# Side-chain replacements in an antibody Fv against a Lipomycetaceae protein

The target was a Lipomycetaceae protein containing a "transcriptional activator of glycolytic enzymes" domain, and the binder was an antibody Fv.

Target sequence, possibly one domain of the protein: MDRATQSVDRFWEEWTVGINGSPSIEALNATFRASWRSEVAERKFYSQRLVLVRTIQYMVRTRHISHQEAVDELEKRRREENISLSRLCRLLKEEETKRTE

Starting Fv: VH: EVQLQESGPSLVKPSQTLSLTCSVTGDSVTSDYWSWIRKFPGNKLEYMGYIDKKGDTYYHPSLKSRISITRDTSKNQHYLQLSSVTTEDTATYYCANYDLDYWGEGTLVTVSA VL: DIVLTQSPATLSVTPGDSVSLSCRASQSIWSFLHWYQQKSHESPRLLIKYASTLESGIPSRFSGSGSGTDFTLSINSVETEDFGMYFCQQSEGPPFTFGGGTKLEIK

Backbone model:
Amino acid sequence: MDRATQSVDRFWEEWTVGINGSPSIEALNATFRASWRSEVAERKFYSQRLVLVRTIQYMVRTRHISHQEAVDELEKRRREENISLSRLCRLLKEEETKRTE
Amino acid sequence: EVQLQESGPSLVKPSQTLSLTCSVTGDSVTSDYWSWIRKFPGNKLEYMGYIDKKGDTYYHPSLKSRISITRDTSKNQHYLQLSSVTTEDTATYYCANYDLDYWGEGTLVTVSA
Amino acid sequence: DIVLTQSPATLSVTPGDSVSLSCRASQSIWSFLHWYQQKSHESPRLLIKYASTLESGIPSRFSGSGSGTDFTLSINSVETEDFGMYFCQQSEGPPFTFGGGTKLEIK
Repeated sequence: MDRATQSVDRFWEEWTVGINGSPSIEALNATFRASWRSEVAERKFYSQRLVLVRTIQYMVRTRHISHQEAVDELEKRRREENISLSRLCRLLKEEETKRTE
Repeated sequence: EVQLQESGPSLVKPSQTLSLTCSVTGDSVTSDYWSWIRKFPGNKLEYMGYIDKKGDTYYHPSLKSRISITRDTSKNQHYLQLSSVTTEDTATYYCANYDLDYWGEGTLVTVSA
Repeated sequence: DIVLTQSPATLSVTPGDSVSLSCRASQSIWSFLHWYQQKSHESPRLLIKYASTLESGIPSRFSGSGSGTDFTLSINSVETEDFGMYFCQQSEGPPFTFGGGTKLEIK
């Protein structure tokens, strides 16, 4: 996965379509499951970013908006709060935990 | 295995309310989001709306004033109501899960005087 | 609303032929395009999800490709049970929409 990704919309492109000529993360998962992420650091990074995917899906299904609108809303939040993508992921993980209790 | 079955009247008069039931077996009605889809004569499919795990709903904007999707967790069923029907509402009605990978058999509803 | 345009409207083929069905979206839907088969008097059956992922239990002669606005369903060596209607459906955003369908018919 690309460590230079700094925004929700760039991450979403990598996940759904692929970036820089690489396959999408969706395609890698469908073809290879977990084997394309054998390094410990890659698995941890993937796990951290997976919360973005789950949050976007949750927003689409419960707020009845498009995936693009959910992506735009999360990126707007990240920019307005002046936080990194990694910090946004940690905040979203905490919010997810409260929501599932 | 998840199975879905629609039931309700096959003939409805104009201006009445169309009411259909979807019975869910093999899973709990609270474990997924549940959708209604209809297929018009001429093979046109329309996604009507869904109900989420909390019971909140999404409706197609063209139907929003006339549609209601509800559920009964004790009967493991969800329901479609469409009010003020016209002959243009004649279609085969399907229930499905949110991702549309499980579909009911469908039920033809004819709106005719 | 996102319009999905399927072409051709009808394909007439002989069993054993290979075919491609097109679905074009009016705006980018990323990978959120799904393919369904519907035979006479049956419910739709999911074939391909997320543009290219084959649904469990679907024969490997079916495949999907594309992203963004242009998508293709391919059937290698059509079999007699493959004749029927094929629909694409988008789940990028509400209202979720279907294409108008392609009829795959014998000869």

The site comprised two parts of the target. One held the helical residues D9, W12, E13, T16, V17, E26 and A30. The other ran from V60, R61 and T62, through a loop formed by H64, I65 and S66, into another helix at H67 and Q68.

Antibody residues are labelled heavy-chain or light-chain and numbered sequentially along each chain, not by an antibody numbering scheme. All structures and binding outcomes here are computational predictions, and none was measured.

## CDR-H3 and the light-chain loops

The first design combined heavy-chain D99N + light-chain E92D. Heavy-chain D99 had formed a salt bridge with target R61. Light-chain E92 had rested against target H67 and hydrogen-bonded to it through both backbone and side chain, also reaching the backbone of Q68. The predicted effect was strongly negative, and the complex could not be modelled reliably. Asparagine removes a charge and aspartate shortens a side chain's reach, so either could have been responsible.

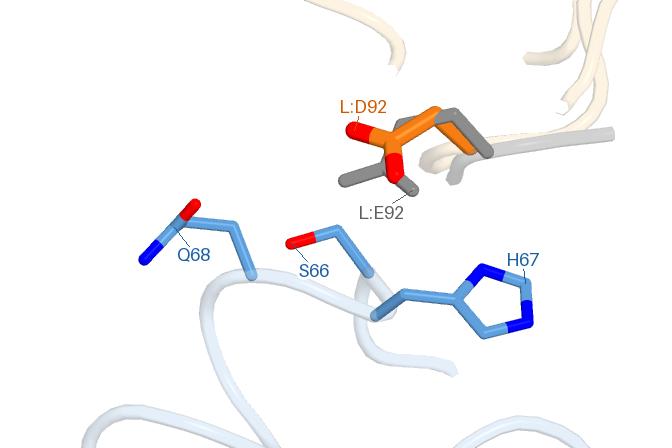
Light-chain E92D beside target S66, H67 and Q68, with the old side chain gray, the new one orange and the target's residues blue. Here and below, any dashes link polar atoms that lie close in one sampled model; the text goes by what most predictions agree on, which may be fewer bonds.

Heavy-chain Y98L + light-chain S91M changed a tyrosine lying against target R61 and a serine whose backbone hydrogen-bonded to target H67. This design underperformed the starting one in silico. The leucine still met R61, but the methionine only grazed H67 and the hydrogen bond was gone. The longer side chain may have displaced the loop, and leucine may have offered arginine a poorer surface than a flat ring.

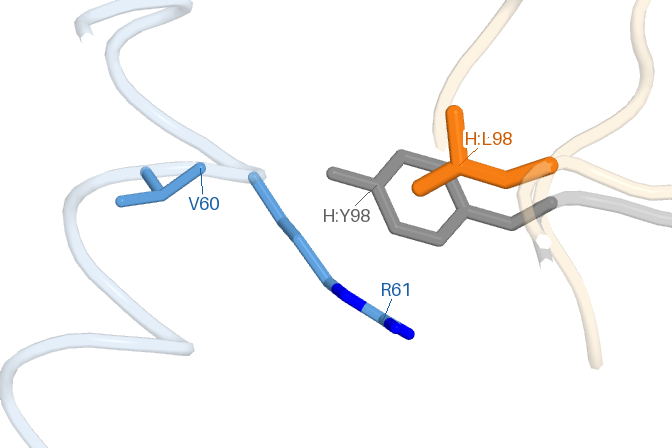
Heavy-chain Y98L near target V60 and R61.

Heavy-chain D99P + light-chain S31P came next. The aspartate had paired with target R61, while the serine had touched target T16 and hydrogen-bonded to E26. The design fell far behind in silico, with no dependable pose. Proline cannot reproduce either polar interaction and also constrains the backbone, so both replacements were plausible causes.

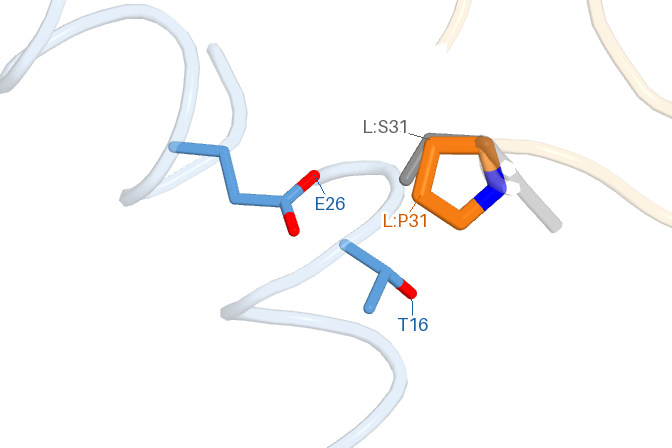
Light-chain S31P near target T16 and E26, with the variant laid onto the earlier design's pose.

Light-chain P94H altered a CDR-L3 proline nestled against target H64 and I65. Its predicted effect was strongly negative, and no trustworthy placement of the antibody emerged. Since this replacement stood alone, the loss belonged to this position. The compact, rigid proline probably both shaped CDR-L3 and fitted the target loop in a way that histidine could not.

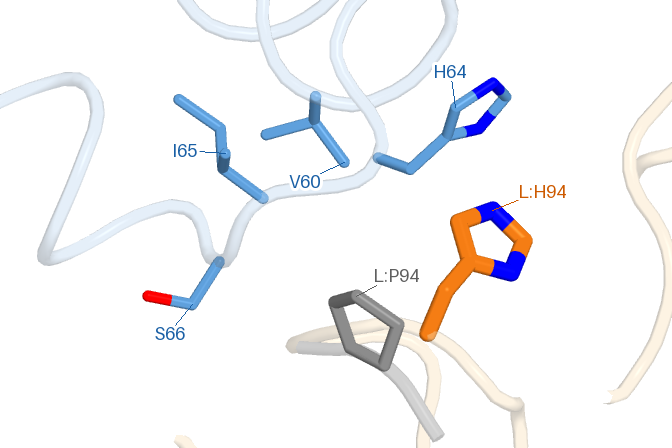
Light-chain P94H beside target V60, H64, I65 and S66.

## CDR-H2 and the helical face around target E26

Heavy-chain Y58F removed the hydroxyl from a ring that lay against target H64. Predicted binding was essentially unchanged, and the starting design was retained. Phenylalanine kept the H64 contact, although heavy-chain Y50 lost its hydrogen bond to the backbone of target R61. The hydroxyl at heavy-chain position 58 appeared dispensable.

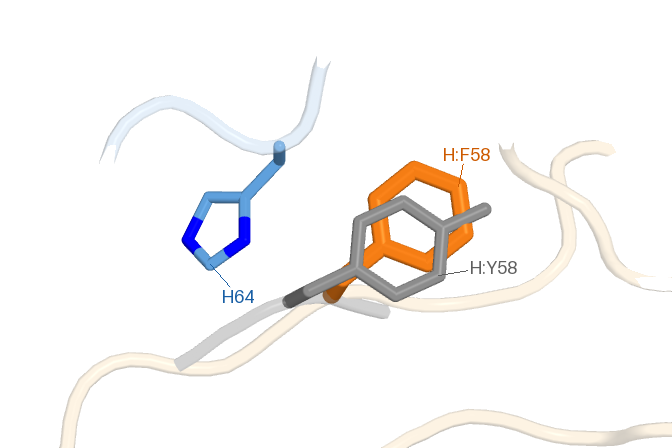
Heavy-chain Y58F next to target H64.

In heavy-chain D32G + light-chain T53I, the aspartate had made no persistent contact with the target, and the threonine had only brushed target A30. The design outperformed the starting one in silico and became the best design so far.

The glycine made no steady contact either, but the isoleucine settled against target E26 and A30. Light-chain S31 gained a hydrogen bond to the backbone of target T16, while light-chain E92 lost its side-chain bond to H67. A larger nonpolar group plausibly suited the alanine and the carbon stem of the glutamate, though an indirect contribution from the glycine could not be excluded.

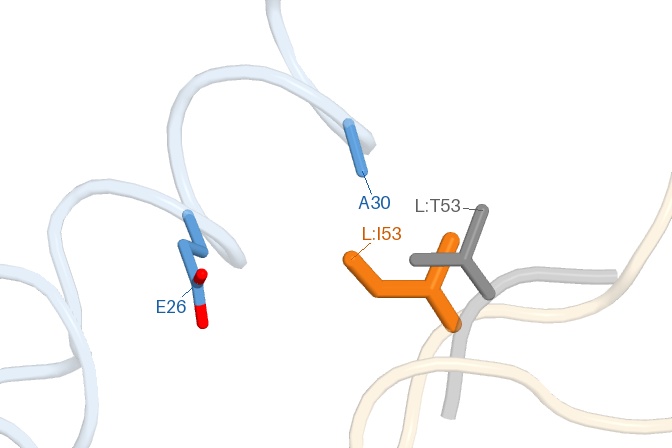
Light-chain T53I beside target E26 and A30.

Light-chain W30M + E92Y was built on this new background. The tryptophan had spread across target W12, E13, V17 and Q68, with a hydrogen bond to Q68, and the glutamate had engaged H67 and Q68. The design underperformed severely in silico, and its pose was uncertain. Methionine lacks the broad face and hydrogen-bond donor of an indole, while tyrosine adds bulk beside target H67. This pairing could not separate the two effects.

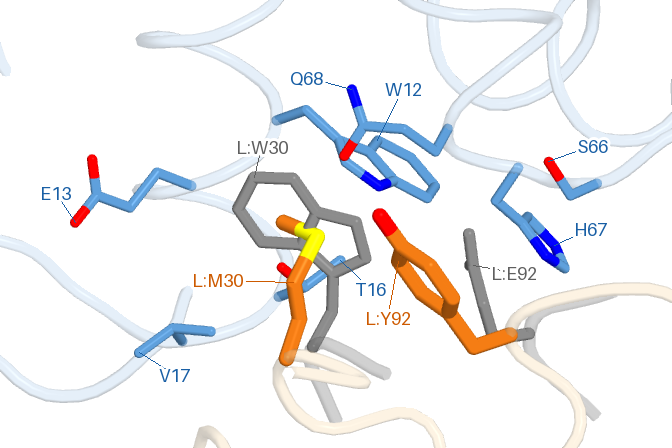
Light-chain W30M + E92Y with target W12, E13, T16, V17, S66, H67 and Q68, the variant laid onto the earlier design's pose.

Heavy-chain Y50V + light-chain S31R involved both sides of the site. The tyrosine had touched target H64 and hydrogen-bonded to the backbone of R61, while the serine had bridged the backbone of target T16 and the side chain of E26. The predicted effect was negative.

Arginine formed a salt bridge with E26 but gave up the bond to the T16 backbone, and valine scarcely reached H64. Heavy-chain D52 gained a hydrogen bond to H64, but light-chain S91 and E92 lost some of their hold on target H67. The new charge pair apparently did not make up for these scattered losses.

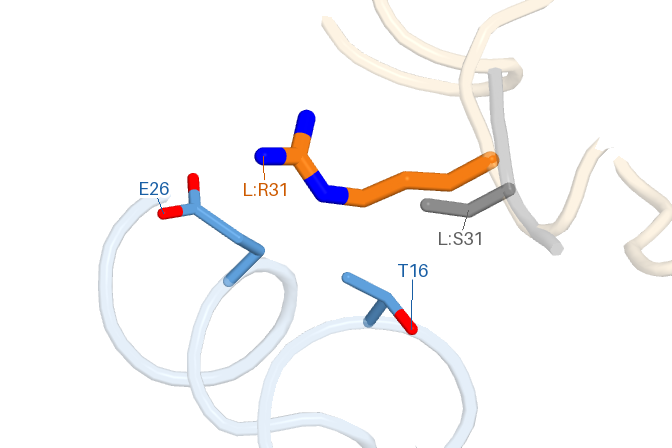
Light-chain S31R near target T16 and E26.

Light-chain S31N changed the same serine between target T16 and E26, this time alone. The design outperformed the best design so far in silico, and the asparagine was carried forward. It made the same contacts as serine, resting on T16 and hydrogen-bonding to the T16 backbone and to E26. The contacts therefore did not explain the gain, although a slightly longer amide might span that gap with better geometry.

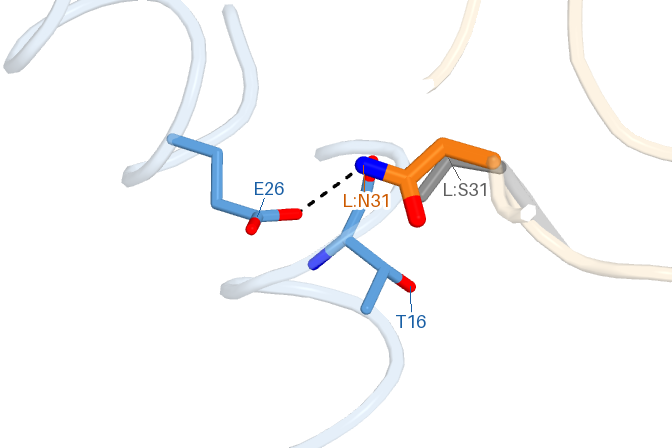
Light-chain S31N near target T16 and E26.

## Around target R61, T62 and H64

Heavy-chain D52I + light-chain Y50H replaced two residues with only glancing contacts: the aspartate near target R61, T62 and H64, and the tyrosine near target E26. The predicted effect was positive, and both replacements were kept.

Isoleucine packed against T62, while the histidine remained at the fringe of E26. Heavy-chain Y50 and the backbone of heavy-chain T57 both gained hydrogen bonds to target H64. Covering the threonine with a nonpolar side chain instead of a carboxylate was a reasonable explanation, but the histidine's share was unknown.

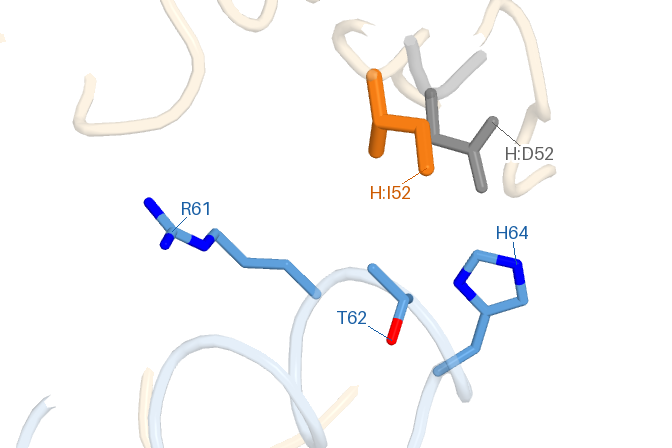
Heavy-chain D52I beside target R61, T62 and H64.

The next design was heavy-chain T57P + light-chain F32Q. The threonine's backbone had hydrogen-bonded to target H64, and the phenylalanine had lain against target W12, T16 and H67. In silico the pair outperformed its parent, making this the best design so far.

Proline hardly touched H64, and glutamine retained only the H67 contact. The backbone of heavy-chain D56 now bonded to H64, while heavy-chain Y50 lost its hydrogen bond to that residue. Proline may have stiffened CDR-H2 in a useful shape, but the contacts gave no clear account of the improvement.

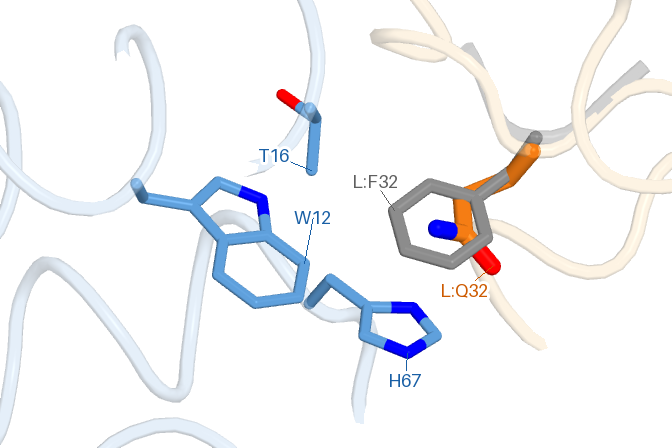
Light-chain F32Q with target W12, T16 and H67.

Heavy-chain I52W + Y98Q enlarged the residue on target T62 and removed the ring that lay on target R61. This design underperformed by a wide margin in silico. Tryptophan reached more of the target, touching its Y58, R61 and T62, whereas glutamine held no lasting contact. Losing the cover over R61 may have been costly, or the indole may have been too bulky. Either way, a broader footprint at one position did not ensure stronger predicted binding.

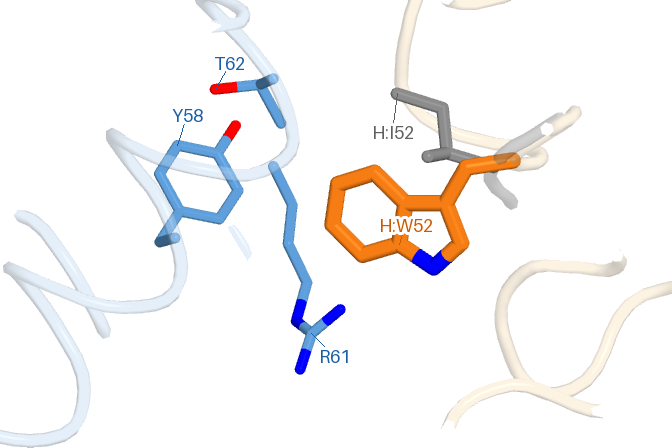
Heavy-chain I52W beside the target's Y58, R61 and T62.

Heavy-chain Y58F + Y98F removed the hydroxyls from the rings against target H64 and R61, respectively. The predicted effect was neutral, and neither replacement was adopted.

Both phenylalanines kept those contacts, and heavy-chain F58 also reached target T62. Heavy-chain Y50 replaced heavy-chain D56 as a hydrogen-bond partner of H64. The salt bridge between heavy-chain D99 and target R61, which had lapsed in the best design so far, returned. The result suggested that the rings mattered more than their hydroxyls.

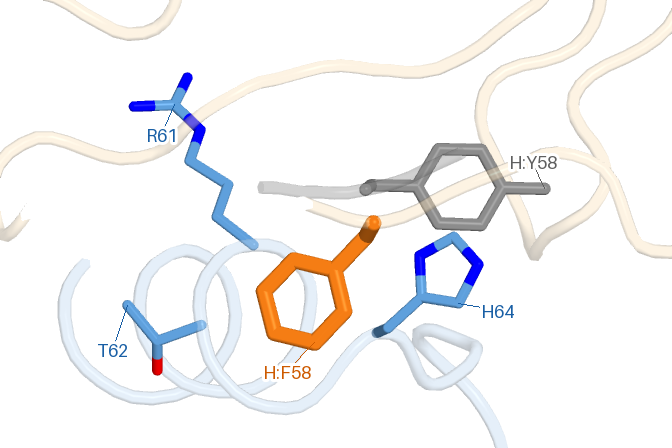
Heavy-chain Y58F with target R61, T62 and H64.

## CDR-L3 along target H64 to Q68

Light-chain E92F + P94A changed the glutamate bonded to target H67 and Q68, along with the proline against target H64 and I65. The predicted effect was sharply negative, and no reliable complex was obtained. Alanine is small like proline but lacks its ring, so CDR-L3 may have lost its shape. The bulky phenylalanine could equally have disturbed the fit at H67.

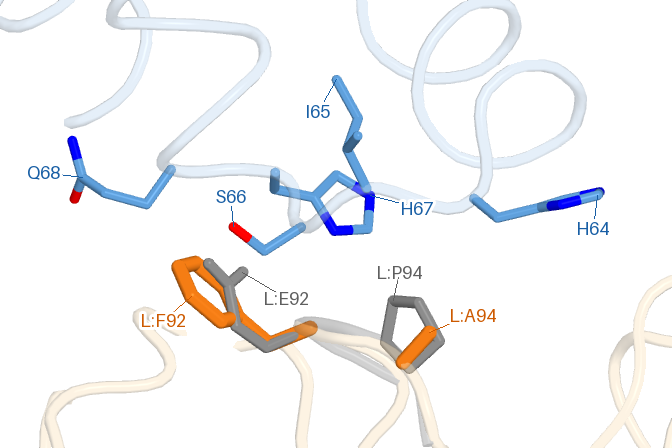
Light-chain E92F + P94A with target H64, I65, S66, H67 and Q68, the variant laid onto the earlier design's pose.

Light-chain E92Y was then tested by itself. The glutamate had been making backbone and side-chain hydrogen bonds to target H67, as well as bonding to the backbone of Q68. The design greatly underperformed the best design so far in silico.

Tyrosine kept most of those interactions, apart from the side-chain bond to H67, but the antibody shifted on the target. Light-chain W30 lost its contact with target E13 and its hydrogen bond to Q68. The heavy chain gained contacts with target T62 and swapped hydrogen-bond partners at H64. Since every design carrying aspartate, phenylalanine or tyrosine here had fared badly, glutamate's combination of length, flexibility and charge probably helped set the pose.

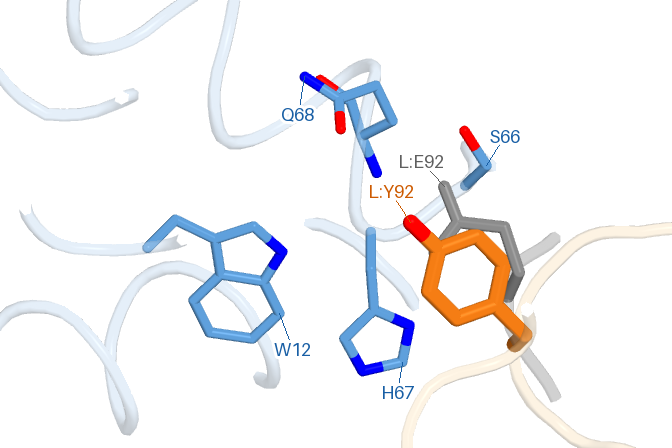
Light-chain E92Y beside target W12, S66, H67 and Q68.

Heavy-chain Y98L + light-chain S91D revisited the tyrosine on target R61 and the serine whose backbone bonded to target H67. The predicted effect was negative.

Aspartate preserved the backbone bond, but leucine made only marginal contact with R61. Heavy-chain D99 regained its salt bridge, light-chain H50 bonded to target E26, and heavy-chain Y50 took over from heavy-chain D56 at target H64. Leucine or glutamine at heavy-chain position 98 had always accompanied a predicted loss, whereas phenylalanine had not. That pattern pointed to a need for an aromatic ring, although each design had carried a second replacement.

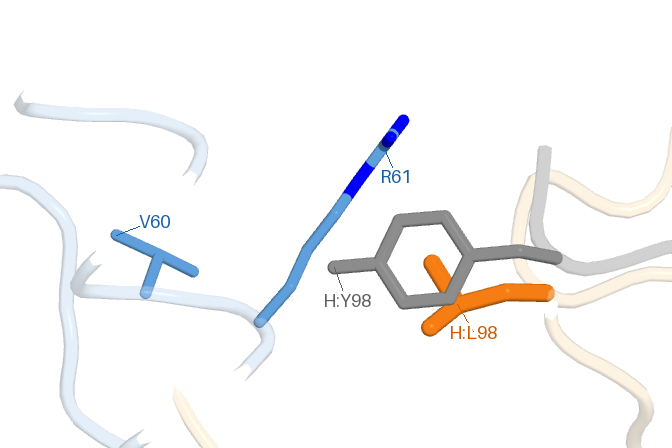
Heavy-chain Y98L near target V60 and R61.

## Heavy-chain rings facing target R61

Heavy-chain Y33W + Y50W enlarged two tyrosines. The first had leaned on target R61, and the second had hydrogen-bonded to the R61 backbone while touching H64. The design performed about level with the best design so far in silico and was not carried forward.

Both tryptophans preserved these roles, and heavy-chain W50 and I52 additionally packed against R61. Light-chain E92 lost its side-chain hydrogen bond to target H67. There seemed to be room for larger rings here, but no net predicted benefit.

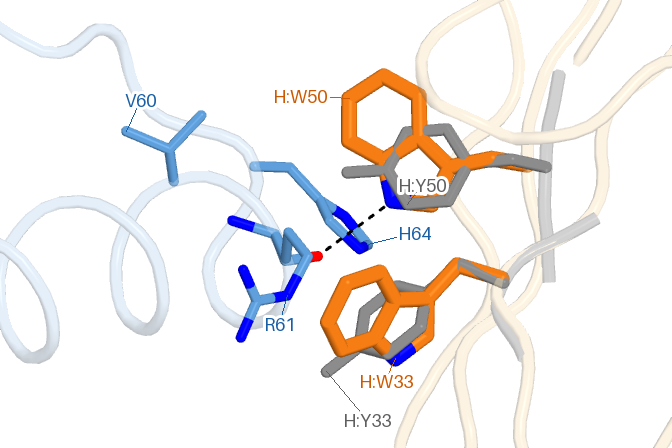
Heavy-chain Y33W + Y50W around target V60, R61 and H64.

## The assembled interface

The best design overall carried heavy-chain D32G + D52I + T57P and light-chain S31N + F32Q + Y50H + T53I. It far outperformed the starting design in silico, and its interface was modelled with confidence.

Final Fv: VH: EVQLQESGPSLVKPSQTLSLTCSVTGDSVTSGYWSWIRKFPGNKLEYMGYIIKKGDPYYHPSLKSRISITRDTSKNQHYLQLSSVTTEDTATYYCANYDLDYWGEGTLVTVSA VL: DIVLTQSPATLSVTPGDSVSLSCRASQSIWNQLHWYQQKSHESPRLLIKHASILESGIPSRFSGSGSGTDFTLSINSVETEDFGMYFCQQSEGPPFTFGGGTKLEIK

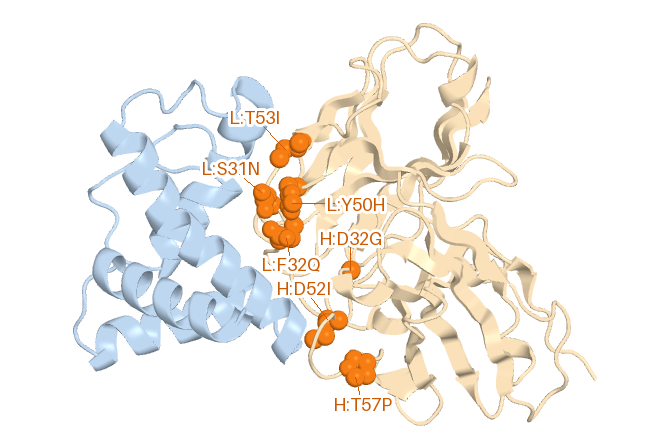
The whole final complex, with the target pale blue, the binder pale orange and the side chains that differ from the start shown as orange spheres.

Against this target, the predictions favored keeping CDR-L3 intact along target H64 to Q68. That meant proline at light-chain position 94, glutamate at 92 and the original serine at 91, whose backbone bonded to H67. Light-chain W30 supplied a broad aromatic surface over target W12, E13 and Q68, though it was never changed alone.

Around target R61 and H64, the predictions favored aromatic side chains at heavy-chain positions 33, 50, 58 and 98. Tryptophan was tolerated at the first two and phenylalanine at the last two. Heavy-chain D99 looked worth retaining, with the caveat that its salt bridge came and went and its replacements were never isolated.

The clearest predicted gain came from asparagine at light-chain position 31, a neutral hydrogen-bond donor between target T16 and E26. The other gains came in pairs. They included isoleucines at light-chain 53 and heavy-chain 52, where weak polar contacts gave way to packing on target E26 and A30, and on T62, respectively.

The predictions argued against replacing light-chain E92 or P94 and against stripping the rings from heavy-chain Y50 or Y98. They also cautioned against valuing a new salt bridge or a larger side chain without checking which existing contacts were lost.